# Shaping a minibinder against an Enterobacterales N-acetyltransferase domain

The target, an N-acetyltransferase domain-containing protein from Enterobacterales: MTLQIRQATLADSVLLNEMGFRIYRAHFQHMWVSEAEMNDFLVSEYSLSTLEKSLRDRSVSWYVAETDRPIGFAKLTWQSTIPETELSGVLLNKLYLCPAETSKRYGQLMFERIKELARSNGKDFLWLEVLEQNERARKFYDKQGMQFIKAIVFETASQRSILKIMGISL

The starting binder, 76 residues long: MRKEEFKESLRELFRELGGILVVRAFLESGRIVEFFLDQEELERLMEEYIEENPSRDDFSASDFFRYLARIYEARQ

A model of the two together, with the target as the first chain:
Amino acid sequence: MTLQIRQATLADSVLLNEMGFRIYRAHFQHMWVSEAEMNDFLVSEYSLSTLEKSLRDRSVSWYVAETDRPIGFAKLTWQSTIPETELSGVLLNKLYLCPAETSKRYGQLMFERIKELARSNGKDFLWLEVLEQNERARKFYDKQGMQFIKAIVFETASQRSILKIMGISL
Amino acid sequence: MRKEEFKESLRELFRELGGILVVRAFLESGRIVEFFLDQEELERLMEEYIEENPSRDDFSASDFFRYLARIYEARQ
Repeated sequence: MTLQIRQATLADSVLLNEMGFRIYRAHFQHMWVSEAEMNDFLVSEYSLSTLEKSLRDRSVSWYVAETDRPIGFAKLTWQSTIPETELSGVLLNKLYLCPAETSKRYGQLMFERIKELARSNGKDFLWLEVLEQNERARKFYDKQGMQFIKAIVFETASQRSILKIMGISL
Repeated sequence: MRKEEFKESLRELFRELGGILVVRAFLESGRIVEFFLDQEELERLMEEYIEENPSRDDFSASDFFRYLARIYEARQ
């Protein structure tokens, strides 16, 4: 099936809520020491109220990835500066596919479409954050030509993690 | 770890992260607090943390970051 990416609207808030919780757990539940902290994080990122606010925010856009049905989503912040640098551009906040769809090269296709969206909006730089322990994602972004820029600490009551910031010129 | 070892471990982390320590803390309230420390602020806050815990002889970076998260949450 042909992969399509469409911009999400407020009508997609329930879909993004369902996909956000389900897909995140499938990929990352094992990386959390505390399930309660993970659930609180998911509410903070994917609750209906958070999504509705975010979908109304002109500075961000959500996208649904579809074949004959929804299989994933992405979130972009159109202008964001890497903390404590002068590097600024599009932040790819989220890029997630259902686990069953990751072996079909859809990740690369989505990433290419995201770069095209950014270029068509006049942007010349794209960046993201990826957990240090998420080696599969880091290798994927390396293959797309992204380069490491800096790291930041992510802290919860139960654990500390390192987020690696990677970027690419468009 | 003892206080001198604790301070050196944070200095080492600071250097590994490129001379600015950026922290994003996910709080039990569900809020996210983001803050940064340059070298001068790191040294000052380490000393303040130690002084506020005078009976303590075992320190950790995680306890320190939770301490900082509470300070920066209160300032926001």

The site centres on a target strand running from Lys150 to Thr156. The binder's first strand lies alongside it, with Val22, Arg24 and Phe26 forming backbone hydrogen bonds to target Val153 and Glu155. Around this pairing, the binder's first helix meets target Ala151, its second strand faces the target's Pro83–Glu84 loop, and its third helix reaches target Ala157 and Arg160.

Every structure and outcome here is a computational prediction, and no binding was measured. Each round alters the best design so far, called the parent sequence.

## The paired strand and its flanking helices

Round 1 combines Arg24Val with Arg66Gln, and the variant underperforms badly in silico. In the parent sequence, Arg24 forms a salt bridge with target Glu129, and Arg66, on the third helix, forms one with target Glu155. With both charges removed, the binder cannot be placed reliably, though either swap could be responsible.

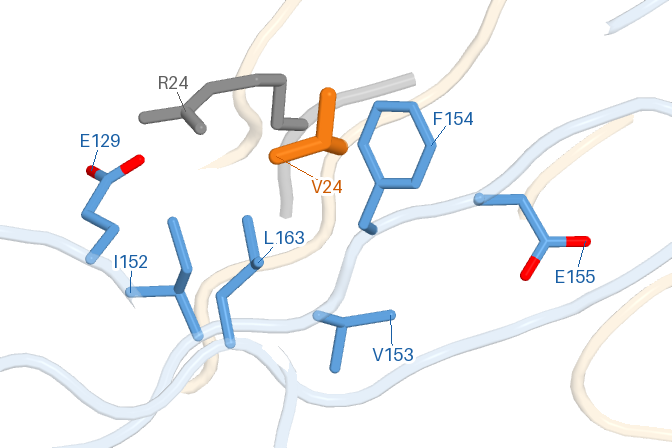
Arg24Val laid onto the parent's pose near target Glu129 and Phe154, with the old side chain gray, the new one orange and target residues blue. The close-ups each come from a single predicted structure, whose polar contacts are dashed; only those that persist from model to model count as bonds in the text.

Round 2 makes the swap Leu17Met in the first helix and outperforms the parent sequence in silico. Leucine rests against target Ala151, while methionine also reaches Ile152 and Ile162. The longer, flexible side chain probably fills this hydrophobic patch better. Although binder Val22 loses touch with target Pro83 and the Arg66 salt bridge disappears, Met17 is carried forward.

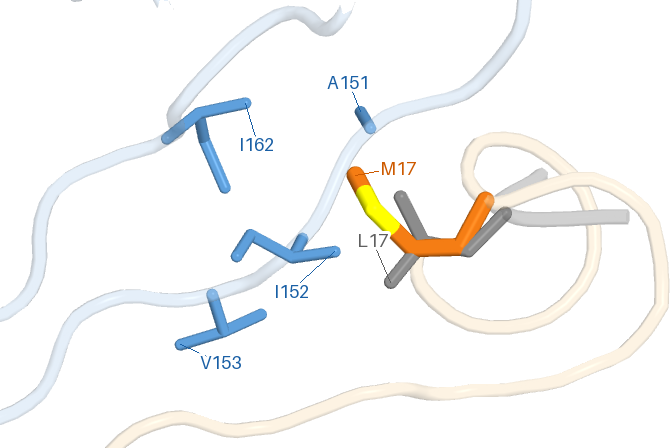
Leu17Met beside target Ala151, Ile152, Val153 and Ile162.

Arg24His, in round 3, underperforms by a wide margin. Arginine lies against target Phe154 while pairing with Glu129, and with histidine no convincing complex emerges. Shorter and mostly uncharged, histidine presumably cannot do both jobs.

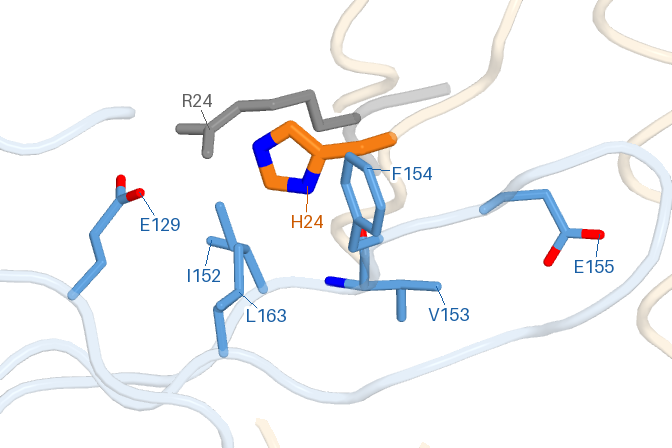
Arg24His laid onto the parent's pose, with target Glu129, Phe154 and Glu155.

Round 4 pairs Arg24Tyr with Glu34Val and underperforms in silico. The binder docks differently: Tyr24 sits against target Glu18 and Phe21 and makes a backbone hydrogen bond to target Asn17, in place of arginine's salt bridge and strand pairing. On the second strand, Glu34 grazes target Pro83 and Ile152, whereas Val34 finds no lasting partner. Neither swap is kept.

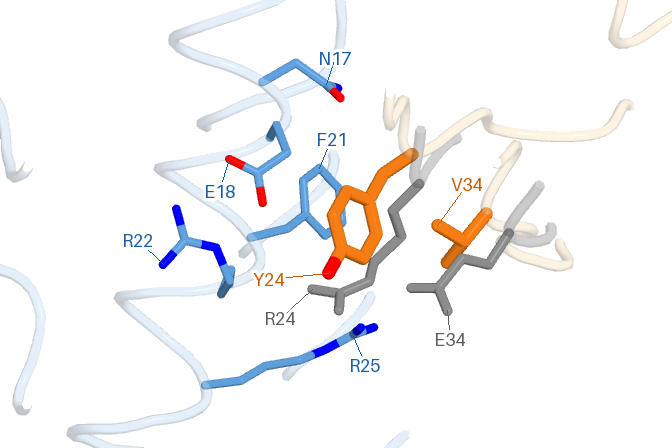
Arg24Tyr and Glu34Val, with the old binder laid onto the new pose near target Asn17, Glu18 and Phe21.

## The third helix

With Ala61Leu and Arg66Tyr together, round 5 outperforms the parent sequence in silico. Alanine hardly reaches target Arg160, but leucine settles against it. At position 66, tyrosine gives up arginine's hydrogen bond to the backbone of target Ala157 and lies across both Thr156 and Ala157. Broader packing is a plausible explanation, and both swaps are carried forward.

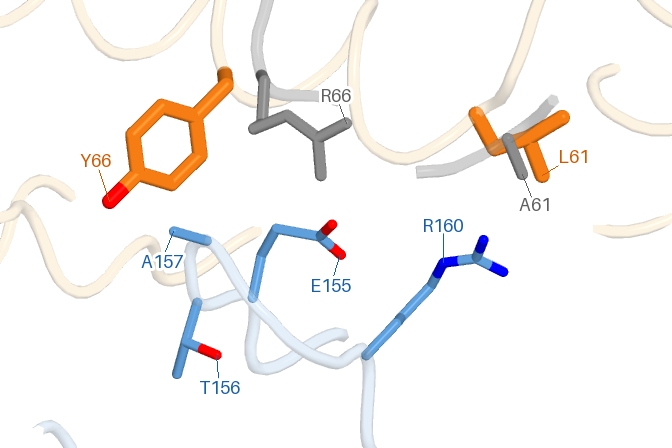
Ala61Leu and Arg66Tyr with target Glu155, Thr156, Ala157 and Arg160.

Round 6 tries Tyr66Trp, which performs on a par with the parent sequence. Tryptophan still covers target Thr156 and Ala157 and adds Glu155. The extra surface brings no evident benefit, suggesting that the smaller aromatic is enough, and Tyr66 stays.

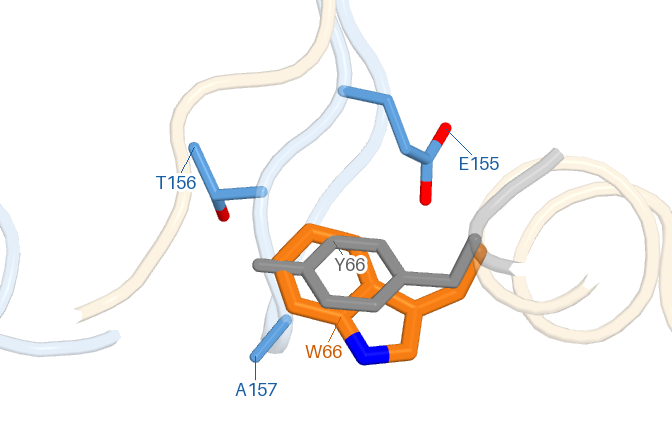
Tyr66Trp beside target Glu155, Thr156 and Ala157.

In round 7, the reversal Leu61Ala underperforms in silico. Contact with target Arg160 dwindles to almost nothing. This isolates part of round 5 and shows that leucine contributes, probably because the long hydrocarbon stem of an arginine offers a surface for nonpolar packing.

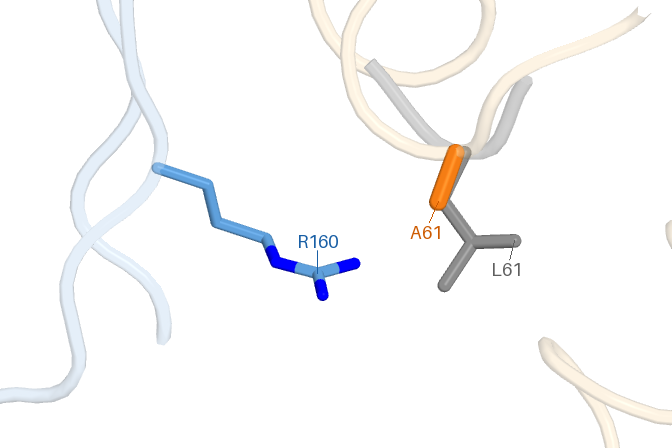
Leu61Ala next to target Arg160.

## The target's loop and hydrophobic patches

Round 8 introduces Phe36Arg on the second strand, and the design underperforms severely. Phenylalanine leans on target Glu84, but the arginine variant has no dependable placement. An opposite charge beside a glutamate looks attractive on paper, and the contacts do not explain why it fares so poorly.

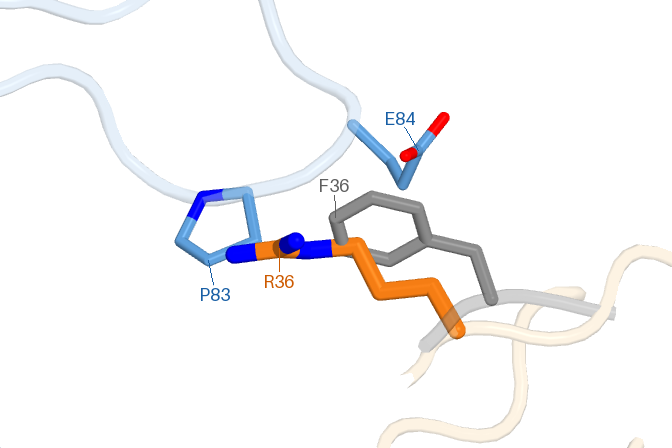
Phe36Arg beside target Pro83 and Glu84.

Met17Ala, the swap in round 9, greatly underperforms in silico. Methionine nestles against target Ala151 and Ile162, whereas alanine only skims Lys150 and Ala151. A new contact between binder Glu28 and target Ala157 does not compensate. Together with round 2, this suggests that position 17 needs hydrophobic reach.

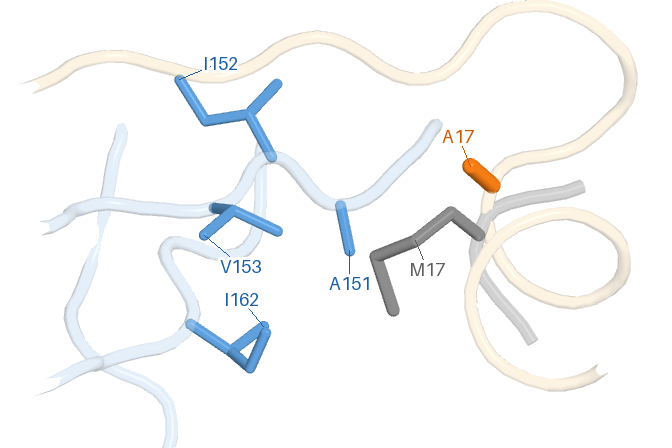
Met17Ala with target Ala151, Ile152, Val153 and Ile162.

Round 10 joins Arg24Met to Gly30Asn and also underperforms heavily, with no trustworthy complex. Methionine has much of arginine's length but no charge to offer target Glu129. However, binder Gly30, which only brushes target Ser44, might matter for backbone shape, so the loss cannot be assigned to position 24 alone.

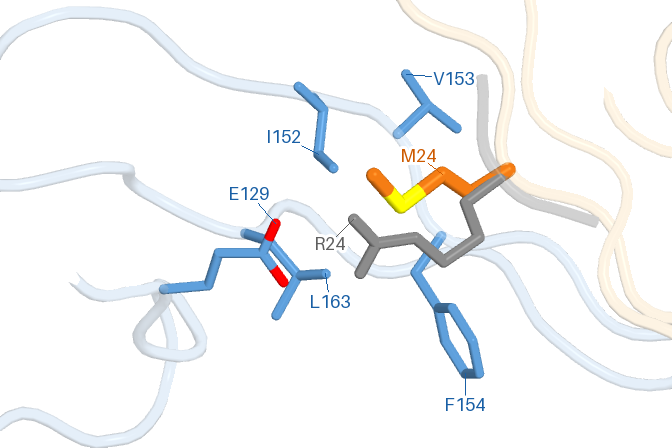
Arg24Met laid onto the parent's pose near target Glu129, Phe154 and Leu163.

Carrying Phe26Glu and Tyr66Arg, the round 11 variant underperforms sharply in silico. Binder Phe26 fits against target Asp40, Phe41, Phe154 and Thr156; glutamate loses all this and retains just the backbone hydrogen bond to Glu155. Arg66 touches target Ala157 but not Thr156, while binder Arg24 picks up target Ile152. A negative charge seems ill suited to an aromatic patch bordered by aspartate, though the effects of the two swaps are not separated.

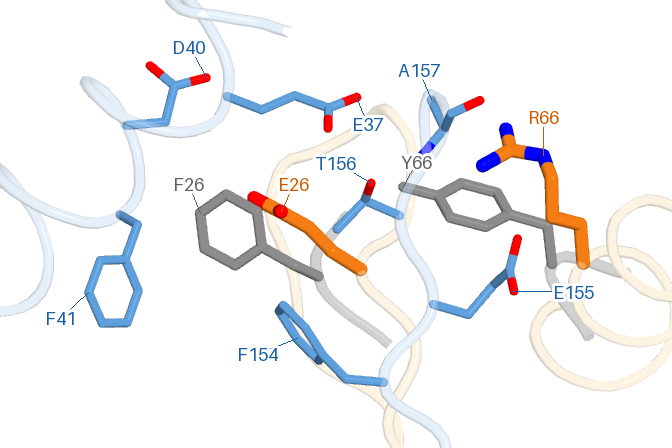
Phe26Glu and Tyr66Arg with target Asp40, Phe41, Phe154, Thr156 and Ala157.

## The binder's strands and the Pro83–Glu84 loop

Phe36Met leaves round 12 about level with the parent sequence. Methionine lies against target Glu84 as phenylalanine does, and binder Met17 gains contact with target Val153. An aromatic ring therefore appears dispensable here, but the swap is not adopted.

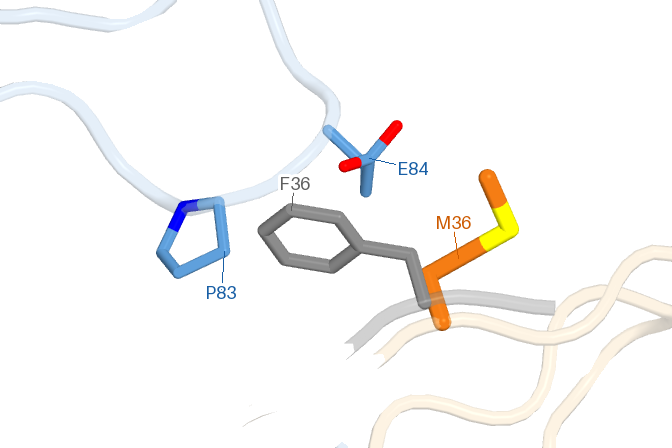
Phe36Met beside target Pro83 and Glu84.

Round 13 tests Leu21His with Glu34Gly, a pair that underperforms drastically in silico. In the parent sequence, Leu21 on the first strand has only glancing contact with target Val153, as Glu34 does with target Pro83 and Ile152. Yet the variant cannot be docked with confidence. The swaps may unsettle the binder's own sheet, since glycine generally favors strands poorly.

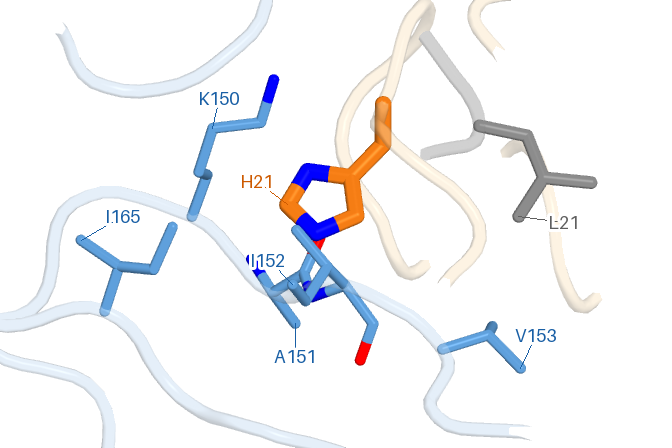
Leu21His laid onto the parent's pose near target Ala151, Ile152 and Val153.

Glu34Val alone, in round 14, likewise underperforms by a large margin and yields no reliable complex. Position 34 thus matters in its own right, which cautions against blaming round 4 solely on Tyr24. Its faint contacts with target Pro83 and Ile152 do not explain the result, and neither does strand preference, because valine suits strands well.

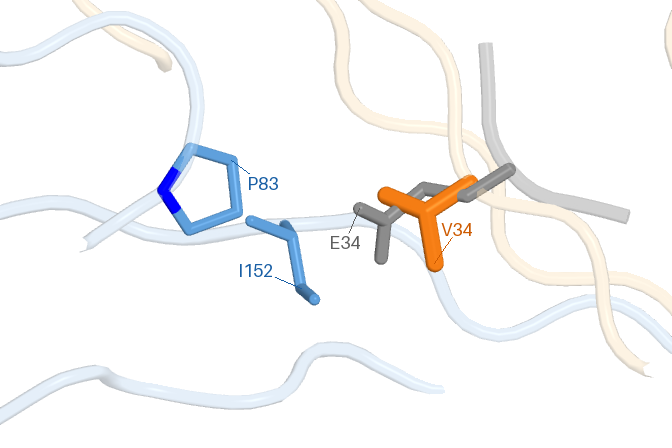
Glu34Val laid onto the parent's pose, with target Pro83 and Ile152.

Round 15 brings Arg2Asn and Phe36Ser, and the variant outperforms the parent sequence in silico. Serine stays against target Glu84 and adds a hydrogen bond to it, while binder Leu13 and Met17 both gain contact with target Val153. Position 2, in a loop, has no persistent target partner before or after. The hydroxyl's bond is an appealing explanation, but neither swap is tested alone, and both are carried forward.

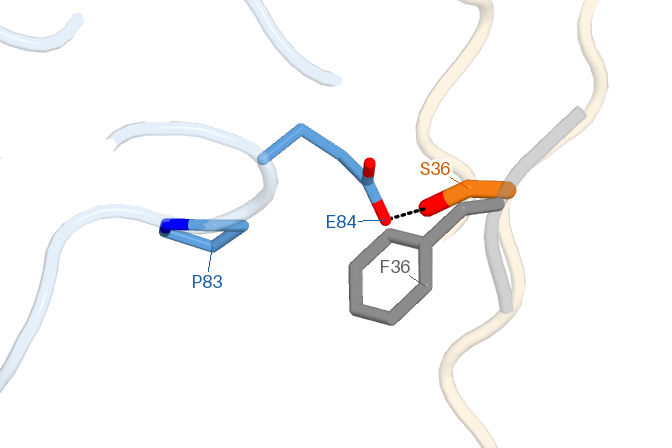
Phe36Ser beside target Pro83 and Glu84.

In round 16, Ser36Ala with Leu61Phe underperforms in silico. Alanine still touches target Glu84 but loses the hydrogen bond. Phenylalanine meets target Arg160 as leucine does, and binder Ser62 gains a hydrogen bond to the backbone of target Ala157. The missing hydroxyl, the bulkier ring or both could be the cause, and neither swap is kept.

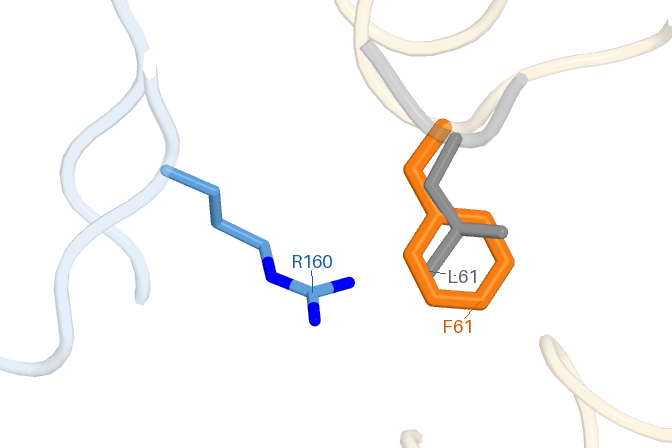
Leu61Phe next to target Arg160.

## The whole interface

The best design is that of round 15, which carries Arg2Asn, Leu17Met, Phe36Ser, Ala61Leu and Arg66Tyr and far outperforms the starting binder in silico.

Its sequence: MNKEEFKESLRELFREMGGILVVRAFLESGRIVEFSLDQEELERLMEEYIEENPSRDDFSLSDFFYYLARIYEARQ

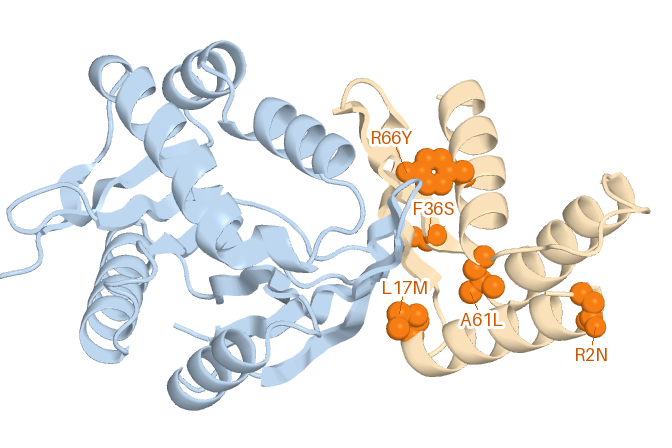
The whole final complex, with the target pale blue, the binder pale orange and side chains that differ from the start as orange spheres.

The predictions favor a binder whose first strand pairs with target Val153 and Glu155 through positions 22, 24 and 26. That strand does best with arginine at 24, bridging to target Glu129, and phenylalanine at 26, against target Phe41 and Phe154.

Around this core, they favor a long hydrophobic side chain at 17, such as methionine, for target Ala151, Val153 and Ile162. On the third helix, leucine at 61 suits target Arg160, and tyrosine or tryptophan at 66 covers target Thr156 and Ala157. Position 36 accepts uncharged side chains of different sizes, and the best design uses serine to hydrogen-bond with target Glu84.

The predictions argue against replacing Arg24, shrinking positions 17 or 61 to alanine, placing arginine at 36 and, less certainly, putting an acid at 26. They also favor keeping binder Glu34, even though it scarcely meets the target.